# Editing a nanobody against a bacterial cytochrome c

A tryptophan juts from a helix of the target, a cytochrome c from Gammaproteobacteria. With a tyrosine from another helix, it gives this mostly helical site an aromatic patch amid polar and charged side chains.

Target sequence: MMSARTCLLMLVGFVLTVSQAAELEPELRVKQLMNGIITPATNTIWGAYQLETDAQWQELENAAYAVIGAANLLAIGGSAEGEAEAASTEQWQEFNAQMLAASRQVLAAVAARDEEALSDIGNNALYPPCEGCHQQFQNQ

Starting nanobody (VHH): EVQLVESGGGLVQAGGSLRLSCVASGITDNMLVMAWYRQPPGNERDWVATILPRGAIYADSVKGRFTVSRDNAKNTLYLQMNSLEPEDTATYYCWDFSRDIWGQGTLVTVSS

This is the structural model for those sequences.
Amino acid sequence: MMSARTCLLMLVGFVLTVSQAAELEPELRVKQLMNGIITPATNTIWGAYQLETDAQWQELENAAYAVIGAANLLAIGGSAEGEAEAASTEQWQEFNAQMLAASRQVLAAVAARDEEALSDIGNNALYPPCEGCHQQFQNQ
Amino acid sequence: EVQLVESGGGLVQAGGSLRLSCVASGITDNMLVMAWYRQPPGNERDWVATILPRGAIYADSVKGRFTVSRDNAKNTLYLQMNSLEPEDTATYYCWDFSRDIWGQGTLVTVSS
């Protein structure tokens, strides 16, 4: 009794589209990020004095946003040789996290319109991580 | 272009006092955050003090003995050093945080 069943193997190829988010590459050197974003923003925060207008408080709020955004960028380092490797260190990530946390404290002080808190945050929360990172990683 | 020039270094007896100056030239804005560092002979550069718009911060080793101040009209940063000890012997540098610019240094020697 015949039965050659032609087994047509339909290979239903499951195309697993691995949607890989594009790896973020640094486009700025660390010094460019410092000079263009971080330093102007931290100067605004440290220079906060006799704040009388909503516009002055908004400028401080925007400066804190700039430091937060730049901290996210610093997490991957920079485009200069060795800067991405430096960013992979625990020390770099810890200084960066401290700067980020200080910037959140600035936002809280702005929301409270608390100029005395801004001065304390600037001196005692924001400055130390800047100093530590510069001493350990900064090249001339 | 900004340049920083330190002066006022020299030889001083232990227990003595000295005032260092750092004159900035070419500045178009206020110097908001500035610091003093020192490098003892054969050693790494150490932080001494930082002046900010609303206060100053000192290394523990110099608290109560050193005072940082500035004269914005002269674009000059000062370090008043009192009760000097031999361990304070170093080349002292000023530093502009915002521009990441160093002076050339001034030597302080504290003799016992």
């Amino acid at each position: 009794m015949m039965s050659a069943r032609t087994c047509l193997l339909m290979l239903v190829g499951f195309v697993l589209t691995v949607s890989q988010a594009a790896e973020l590459e640094p486009e700025l050197r660390v010094k460019q990020l410092m000079n263009g974003i971080i330093t102007p923003a931290t100067n605004t925060i440290w220079g906060a004095y006799q704040l009388e207008t909503d516009a002055q408080w908004q400028e401080l709020e925007n400066a804190a946003y700039a430091v937060i955004g730049a901290a996210n960028l610093l997490a991957i380092g920079g485009s200069a040789e060795g800067e991405a490797e430096a960013a992979s260190t625990e020390q770099w990530q810890e200084f960066n996290a401290q700067m980020l946390a200080a910037s959140r404290q600035v936002l809280a002080a702005v929301a409270a319109r608390d100029e005395e808190a801004l001065s304390d945050i600037g001196n005692n929360a924001l400055y130390p991580p800047c100093e530590g990172c510069h001493q350990q990683f900064q090249n001339q | 272009e900004v340049q920083l020039v330190e002066s006022g270094g020299g030889l001083v007896q232990a227990g003595g006092s000295l005032r260092l100056s750092c004159v900035a030239s070419g500045i178009t804005d206020n110097m908001l955050v500035m610091a003093w560092y020192r490098q003892p002979p054969g050693n790494e550069r150490d932080w001494v003090a930082t002046i900010l718009p609303r206060g100053a911060i000192y290394a523990d080793s110099v608290k109560g003995r050193f005072t940082v101040s500035r004269d914005n009209a002269k674009n000059t940063l000062y370090l008043q050093m009192n009760s000097l000890e031999p361990e304070d012997t170093a080349t002292y540098y000023c530093w502009d945080f915002s521009r990441d610019i160093w002076g050339q240094g001034t030597l302080v020697t504290v003799s016992s």

Every structure and outcome here is computed, not measured. Numbering runs sequentially along each chain and follows no antibody scheme. Each step edits the running best, initially the starting nanobody, and is compared with it.

## Ser98Asp

What happens when Ser98 in the binder's CDR3 becomes an acid? The design is predicted to bind worse. Serine hydrogen-bonds to the target's Asn43, whereas the aspartate variant has no reliable pose. A charge may be costly to bury here.

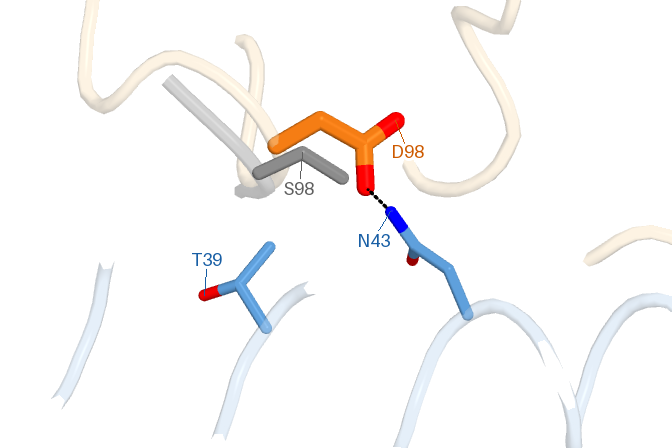
Ser98Asp near Thr39 and Asn43, with the old side chain gray, the new one orange and target residues blue. Throughout, dashed lines are the polar contacts of just the one model drawn; some don't hold up in repeat predictions, and the text doesn't count them.

## Pro53Gln

How does glutamine fare in place of the binder's CDR2 proline? It underperforms in silico. Pro53 rests against the target's Trp46 and Gly47, and the variant cannot be placed with confidence. Proline's compact ring may both fit this surface and hold the loop in shape.

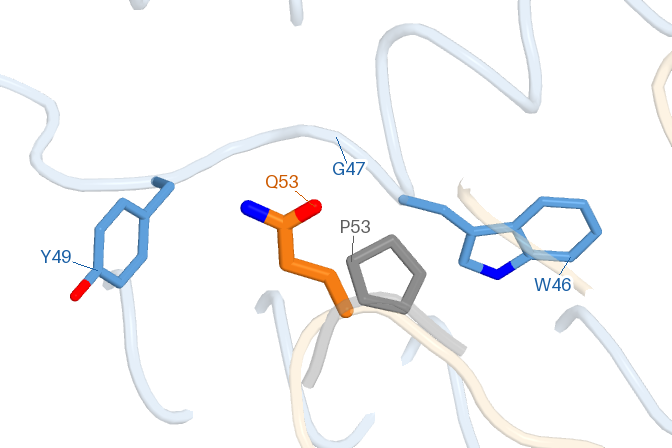
Pro53Gln with the target's Trp46, Gly47 and Tyr49.

## Val33Leu + Leu52Trp

What comes of enlarging both Val33 in CDR1 and Leu52 in CDR2? The result is a far poorer predicted binder. Both original residues lie against the target's Trp46 and Tyr127, and the new design has no dependable pose. Crowding is plausible, but neither edit can be blamed alone.

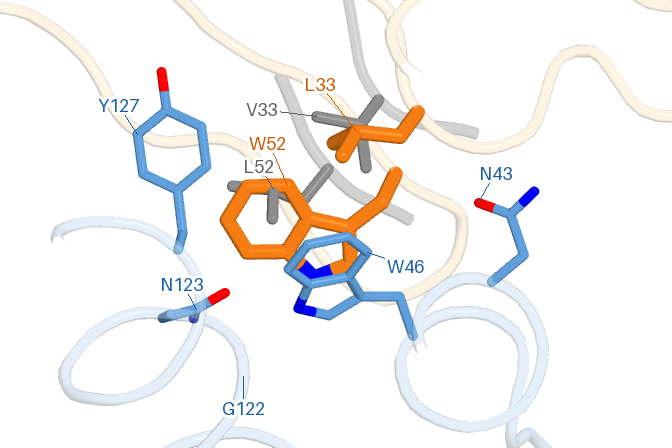
Val33Leu + Leu52Trp with the target's Trp46, Asn123 and Tyr127.

## Ser98Gly

What if the binder's position 98 has no side chain? Predicted binding is about the same, and the edit is not kept. Glycine gives up the hydrogen bond to the target's Asn43 and only grazes Asn35 and Thr39, while the binder's Tyr37 loses its packing on the target's Gln135. The serine's bond therefore seems dispensable in this design.

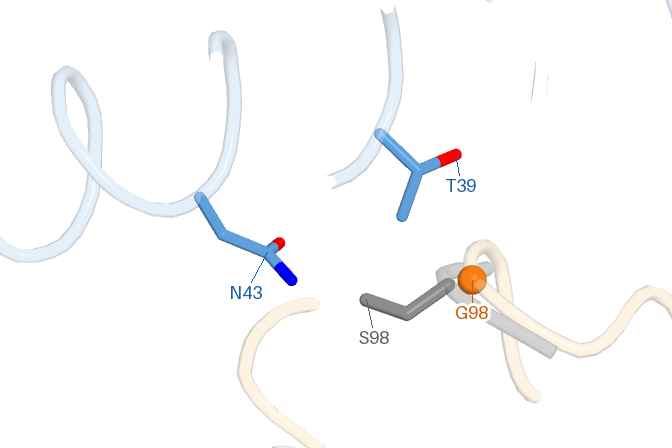
Ser98Gly with the target's Thr39 and Asn43.

## Leu32Phe

How does an aromatic ring do at position 32 of CDR1? By the model, this nanobody is less likely to bind. Leu32 leans on the target's Asn43, but phenylalanine yields no trustworthy pose. The rigid ring may fit less easily against that small polar neighbour.

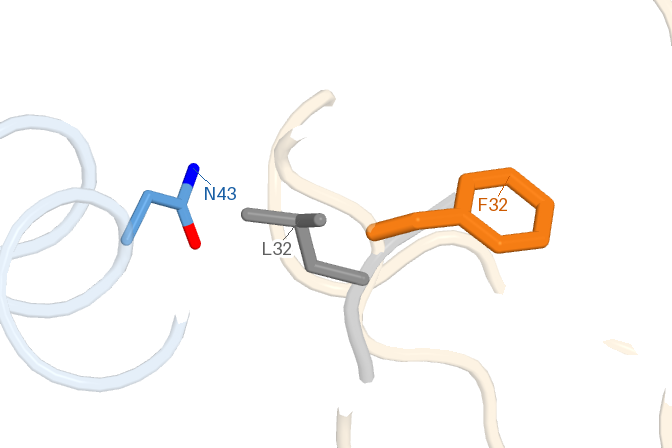
Leu32Phe beside the target's Asn43.

## Phe97Trp

What follows from swapping CDR3's phenylalanine for tryptophan? The design is predicted to bind far better and becomes the running best. Phe97 sits among the target's Trp46, Tyr127, Cys130 and His134. Tryptophan keeps these partners, reaches Met34 and hydrogen-bonds to Thr42. Its broader ring, carrying an NH donor, probably suits a largely nonpolar hollow with a hydroxyl at its edge.

Elsewhere, the backbones of the binder's Arg45 and Trp47 gain hydrogen bonds to the target's Gln135, and the binder's Asp100 trades packing on Gln138 for a salt bridge with Lys31. The binder's Val33 and Tyr37 lose packing on the target's Tyr127 and Gln135, respectively.

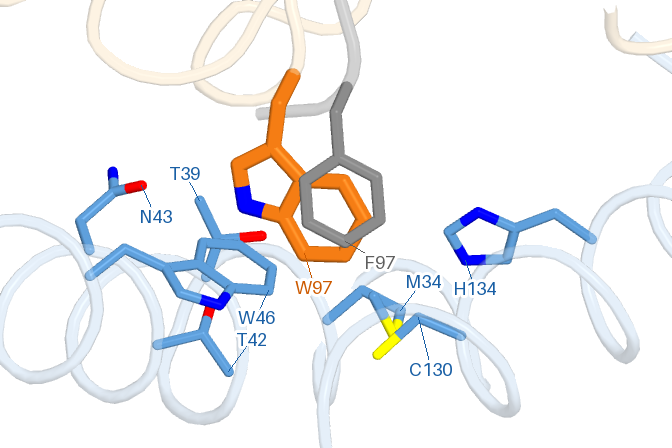
Phe97Trp among the target's Met34, Thr42, Trp46, Cys130 and His134.

## Leu52Ile

Does it matter if CDR2's Leu52 becomes its isomer? This variant underperforms by a wide margin in silico. Leucine packs against the target's Trp46 and Tyr127, while isoleucine leaves the pose uncertain. Since their sizes match, the likely cause is shape: isoleucine branches right beside the backbone.

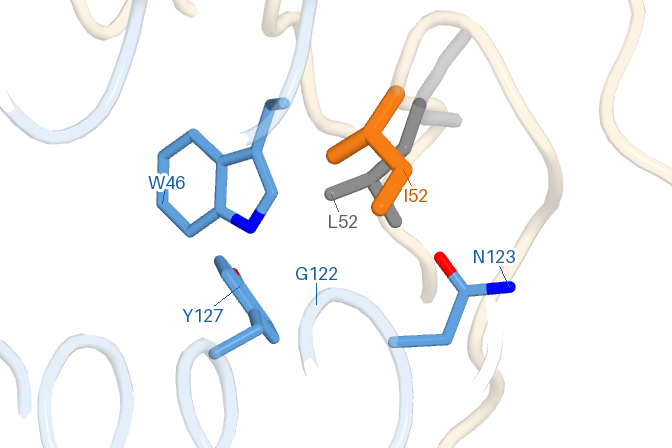
Leu52Ile with the target's Trp46, Asn123 and Tyr127.

## Arg54Gln

What is the effect of making CDR2's Arg54 neutral? The nanobody is a poorer predicted binder. Arginine forms a salt bridge with the target's Glu115, touches Ser119 and has a backbone hydrogen bond to Asn123. Glutamine retains only Ser119 and bonds instead to the backbone of the target's Ala48, which apparently does not make up for the lost charge pair.

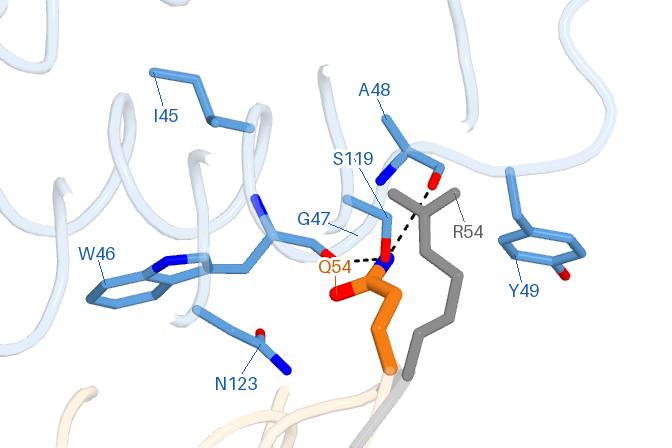
Arg54Gln with the target's Ala48, Ser119 and Asn123.

## Leu32Met + Leu52Val

How do methionine in CDR1 and valine in CDR2 fare together? The model makes this design far less likely to bind. Leu32 had met the target's Asn43, and Leu52 its Trp46 and Tyr127, but now no credible pose emerges. Valine shares isoleucine's early branching, which makes it a suspect, though the edits are not separated.

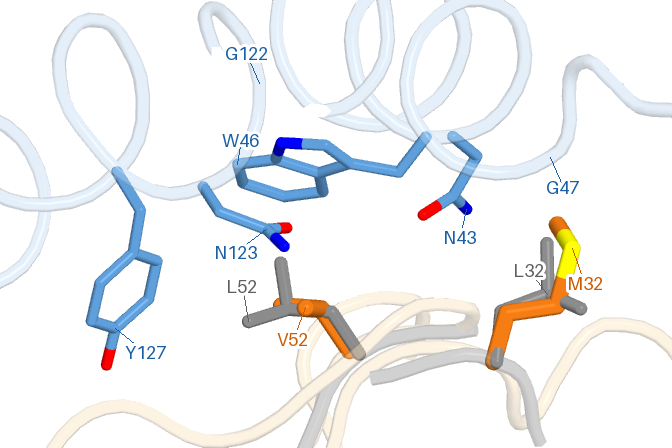
Leu32Met + Leu52Val with the target's Asn43, Trp46 and Tyr127.

## Ile57Leu

What does exchanging isomers do at position 57 of CDR2? The leucine version outperforms the running best in silico and replaces it. Both side chains rest on the target's Tyr127, so the contacts do not explain the gain.

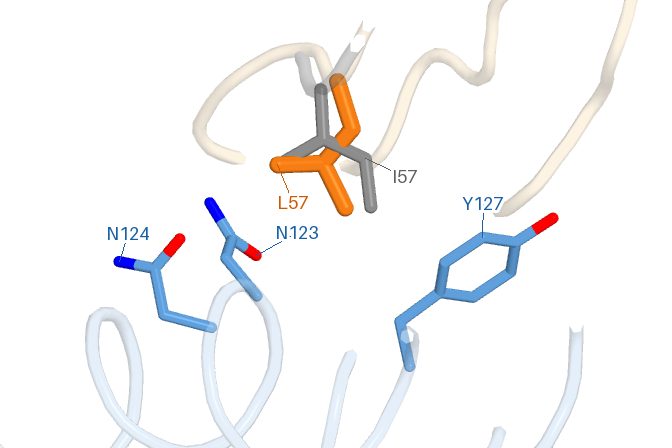
Ile57Leu near the target's Asn123, Asn124 and Tyr127.

## Pro53Thr + Asp100Thr

What happens with threonine at both 53 in CDR2 and 100 in CDR3? The design is predicted to bind worse. Thr53 replaces proline's packing on the target's Trp46 with a hydrogen bond to that residue's backbone. Thr100 forfeits the salt bridge to the target's Lys31 and merely brushes Asn35 and Thr39.

The binder's Trp97 also shifts from the target's Met34 and Thr42 toward Tyr127 and Glu131, and the binder's Trp47 loses its bond to Gln135. Either edit could be responsible.

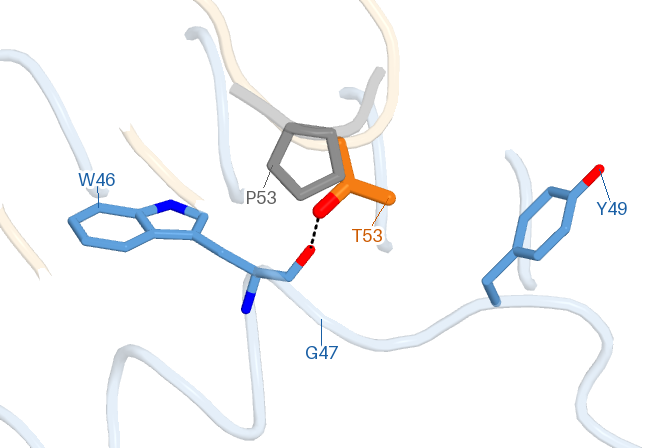
Pro53Thr with the target's Trp46, Gly47 and Tyr49.

## Pro53Tyr

How does tyrosine do at the binder's position 53? Predicted binding is far worse. Proline sits on the target's Trp46, whereas tyrosine reaches to Tyr49 in a target loop. The binder's Arg54 leaves the target's Ser119, and Trp97 exchanges Met34 for Tyr127. The new aromatic contact seems a poor substitute for proline's close fit.

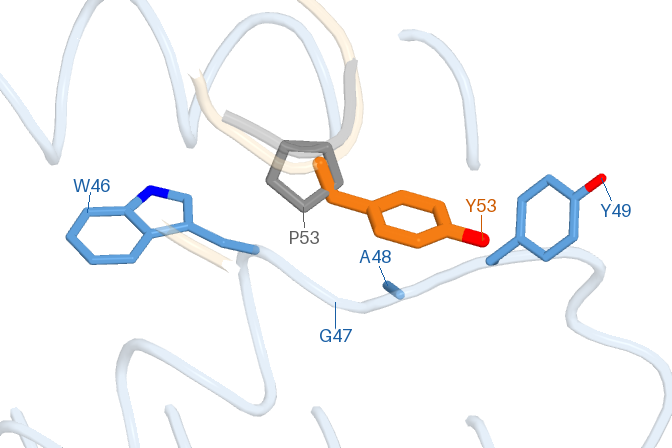
Pro53Tyr with the target's Trp46, Gly47 and Tyr49.

## Leu52Phe + Arg99His

What results from phenylalanine at 52 in CDR2 and histidine at 99 in CDR3? This is a better predicted binder, and both edits enter the running best. Phe52 keeps leucine's contacts with the target's Trp46 and Tyr127 and adds Asn123. Neither residue at 99 touches the target consistently. A flat ring among the target's aromatics is thus the likelier cause, though no variant isolates it.

Meanwhile, the binder's Arg54 moves from the target's Ser119 to Tyr49, Trp97 packs against Thr42, and Asp100 hydrogen-bonds to Gln138. The binder's Leu57 and Trp47 lose their contacts with Tyr127 and Gln135, respectively.

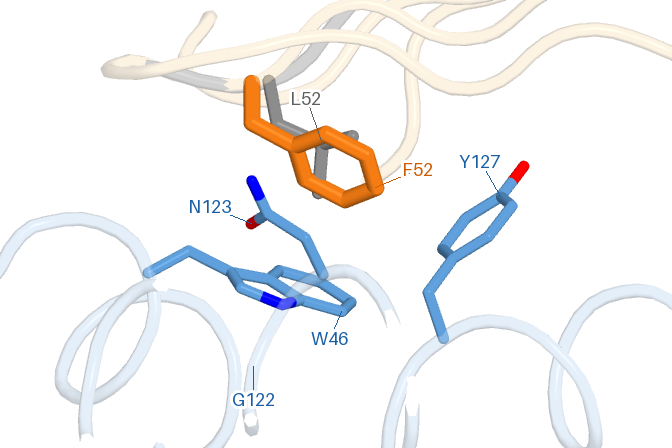
Leu52Phe with the target's Trp46, Asn123 and Tyr127.

## Pro53Arg + Ser98Gly

How does arginine at 53 in CDR2 combine with glycine at 98 in CDR3? By the model, the design is much less likely to bind. Arg53 abandons the target's Trp46 for Tyr49, which the binder's Arg54 no longer touches. Gly98 loses the hydrogen bond to the target's Asn43, only skimming it and Thr39, although the binder's Trp47 regains its bond to Gln135. Glycine alone was neutral in an earlier design, so suspicion falls on losing the proline.

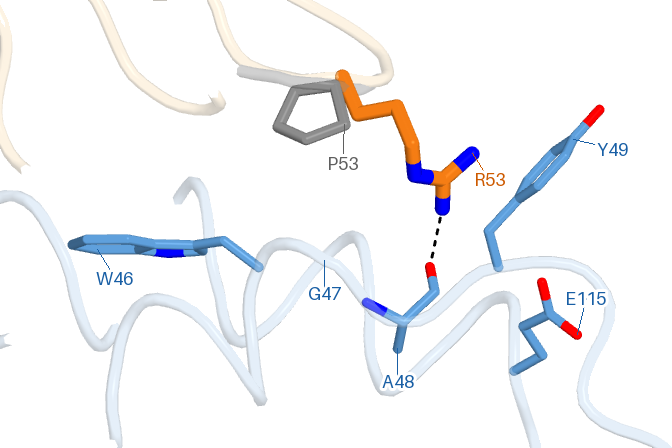
Pro53Arg with the target's Trp46, Tyr49 and Glu115.

## Ser98Ile

What does a branched, nonpolar side chain do at position 98 of CDR3? It underperforms badly in silico. Isoleucine presses on the target's Asn43 where serine made a hydrogen bond, and the binder's Leu32 loses touch with that asparagine. The binder's Trp97 gains the target's Tyr127 but loses Met34 and its bond to Thr42. Because glycine was tolerated alone, added bulk is a likelier cause than the missing hydroxyl.

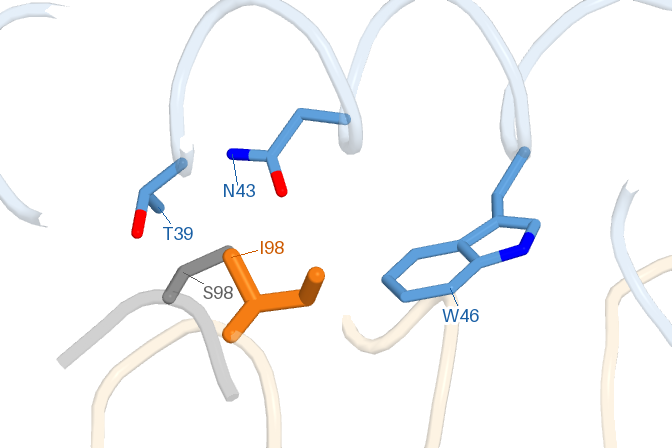
Ser98Ile with the target's Thr39, Asn43 and Trp46.

## What this target wants

The overall best carries Leu52Phe + Ile57Leu + Phe97Trp + Arg99His. It is predicted to bind far better than the start, with a confidently modelled interface.

Final sequence: EVQLVESGGGLVQAGGSLRLSCVASGITDNMLVMAWYRQPPGNERDWVATIFPRGALYADSVKGRFTVSRDNAKNTLYLQMNSLEPEDTATYYCWDWSHDIWGQGTLVTVSS

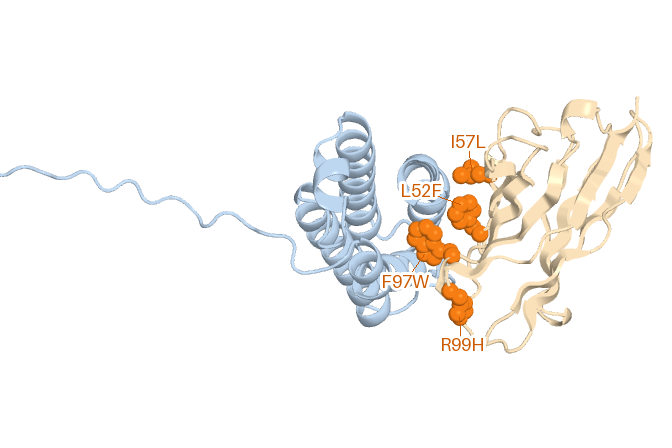
The whole final complex, with the target pale blue, the binder pale orange and side chains that differ from the start as orange spheres.

The predictions favor aromatic packing around the target's Trp46 and Tyr127. The clearest preference is tryptophan at binder position 97, spanning the target's Met34, Trp46, Cys130 and His134 while bonding to Thr42. Position 52 suits leucine or, apparently, phenylalanine, with proline beside it at 53. Leucine is preferred to isoleucine at 57, for reasons the contacts leave open.

Around this core, the favored design keeps Leu32 and Val33, a small uncharged residue at 98 facing the target's Asn43, and Arg54 paired with the target's Glu115. The binder's Asp100 pairs with the target's Lys31, though it is never edited alone. Unedited Tyr37, Thr50 and Trp95 of the binder meet the target's Glu131, Tyr127 and His134, respectively.

The predictions argue against replacing Pro53, neutralizing Arg54, and putting phenylalanine at 32, isoleucine at 52, or an acid or bulk at 98. Valine and tryptophan at 52 also look unfavorable, although each appears only alongside another edit.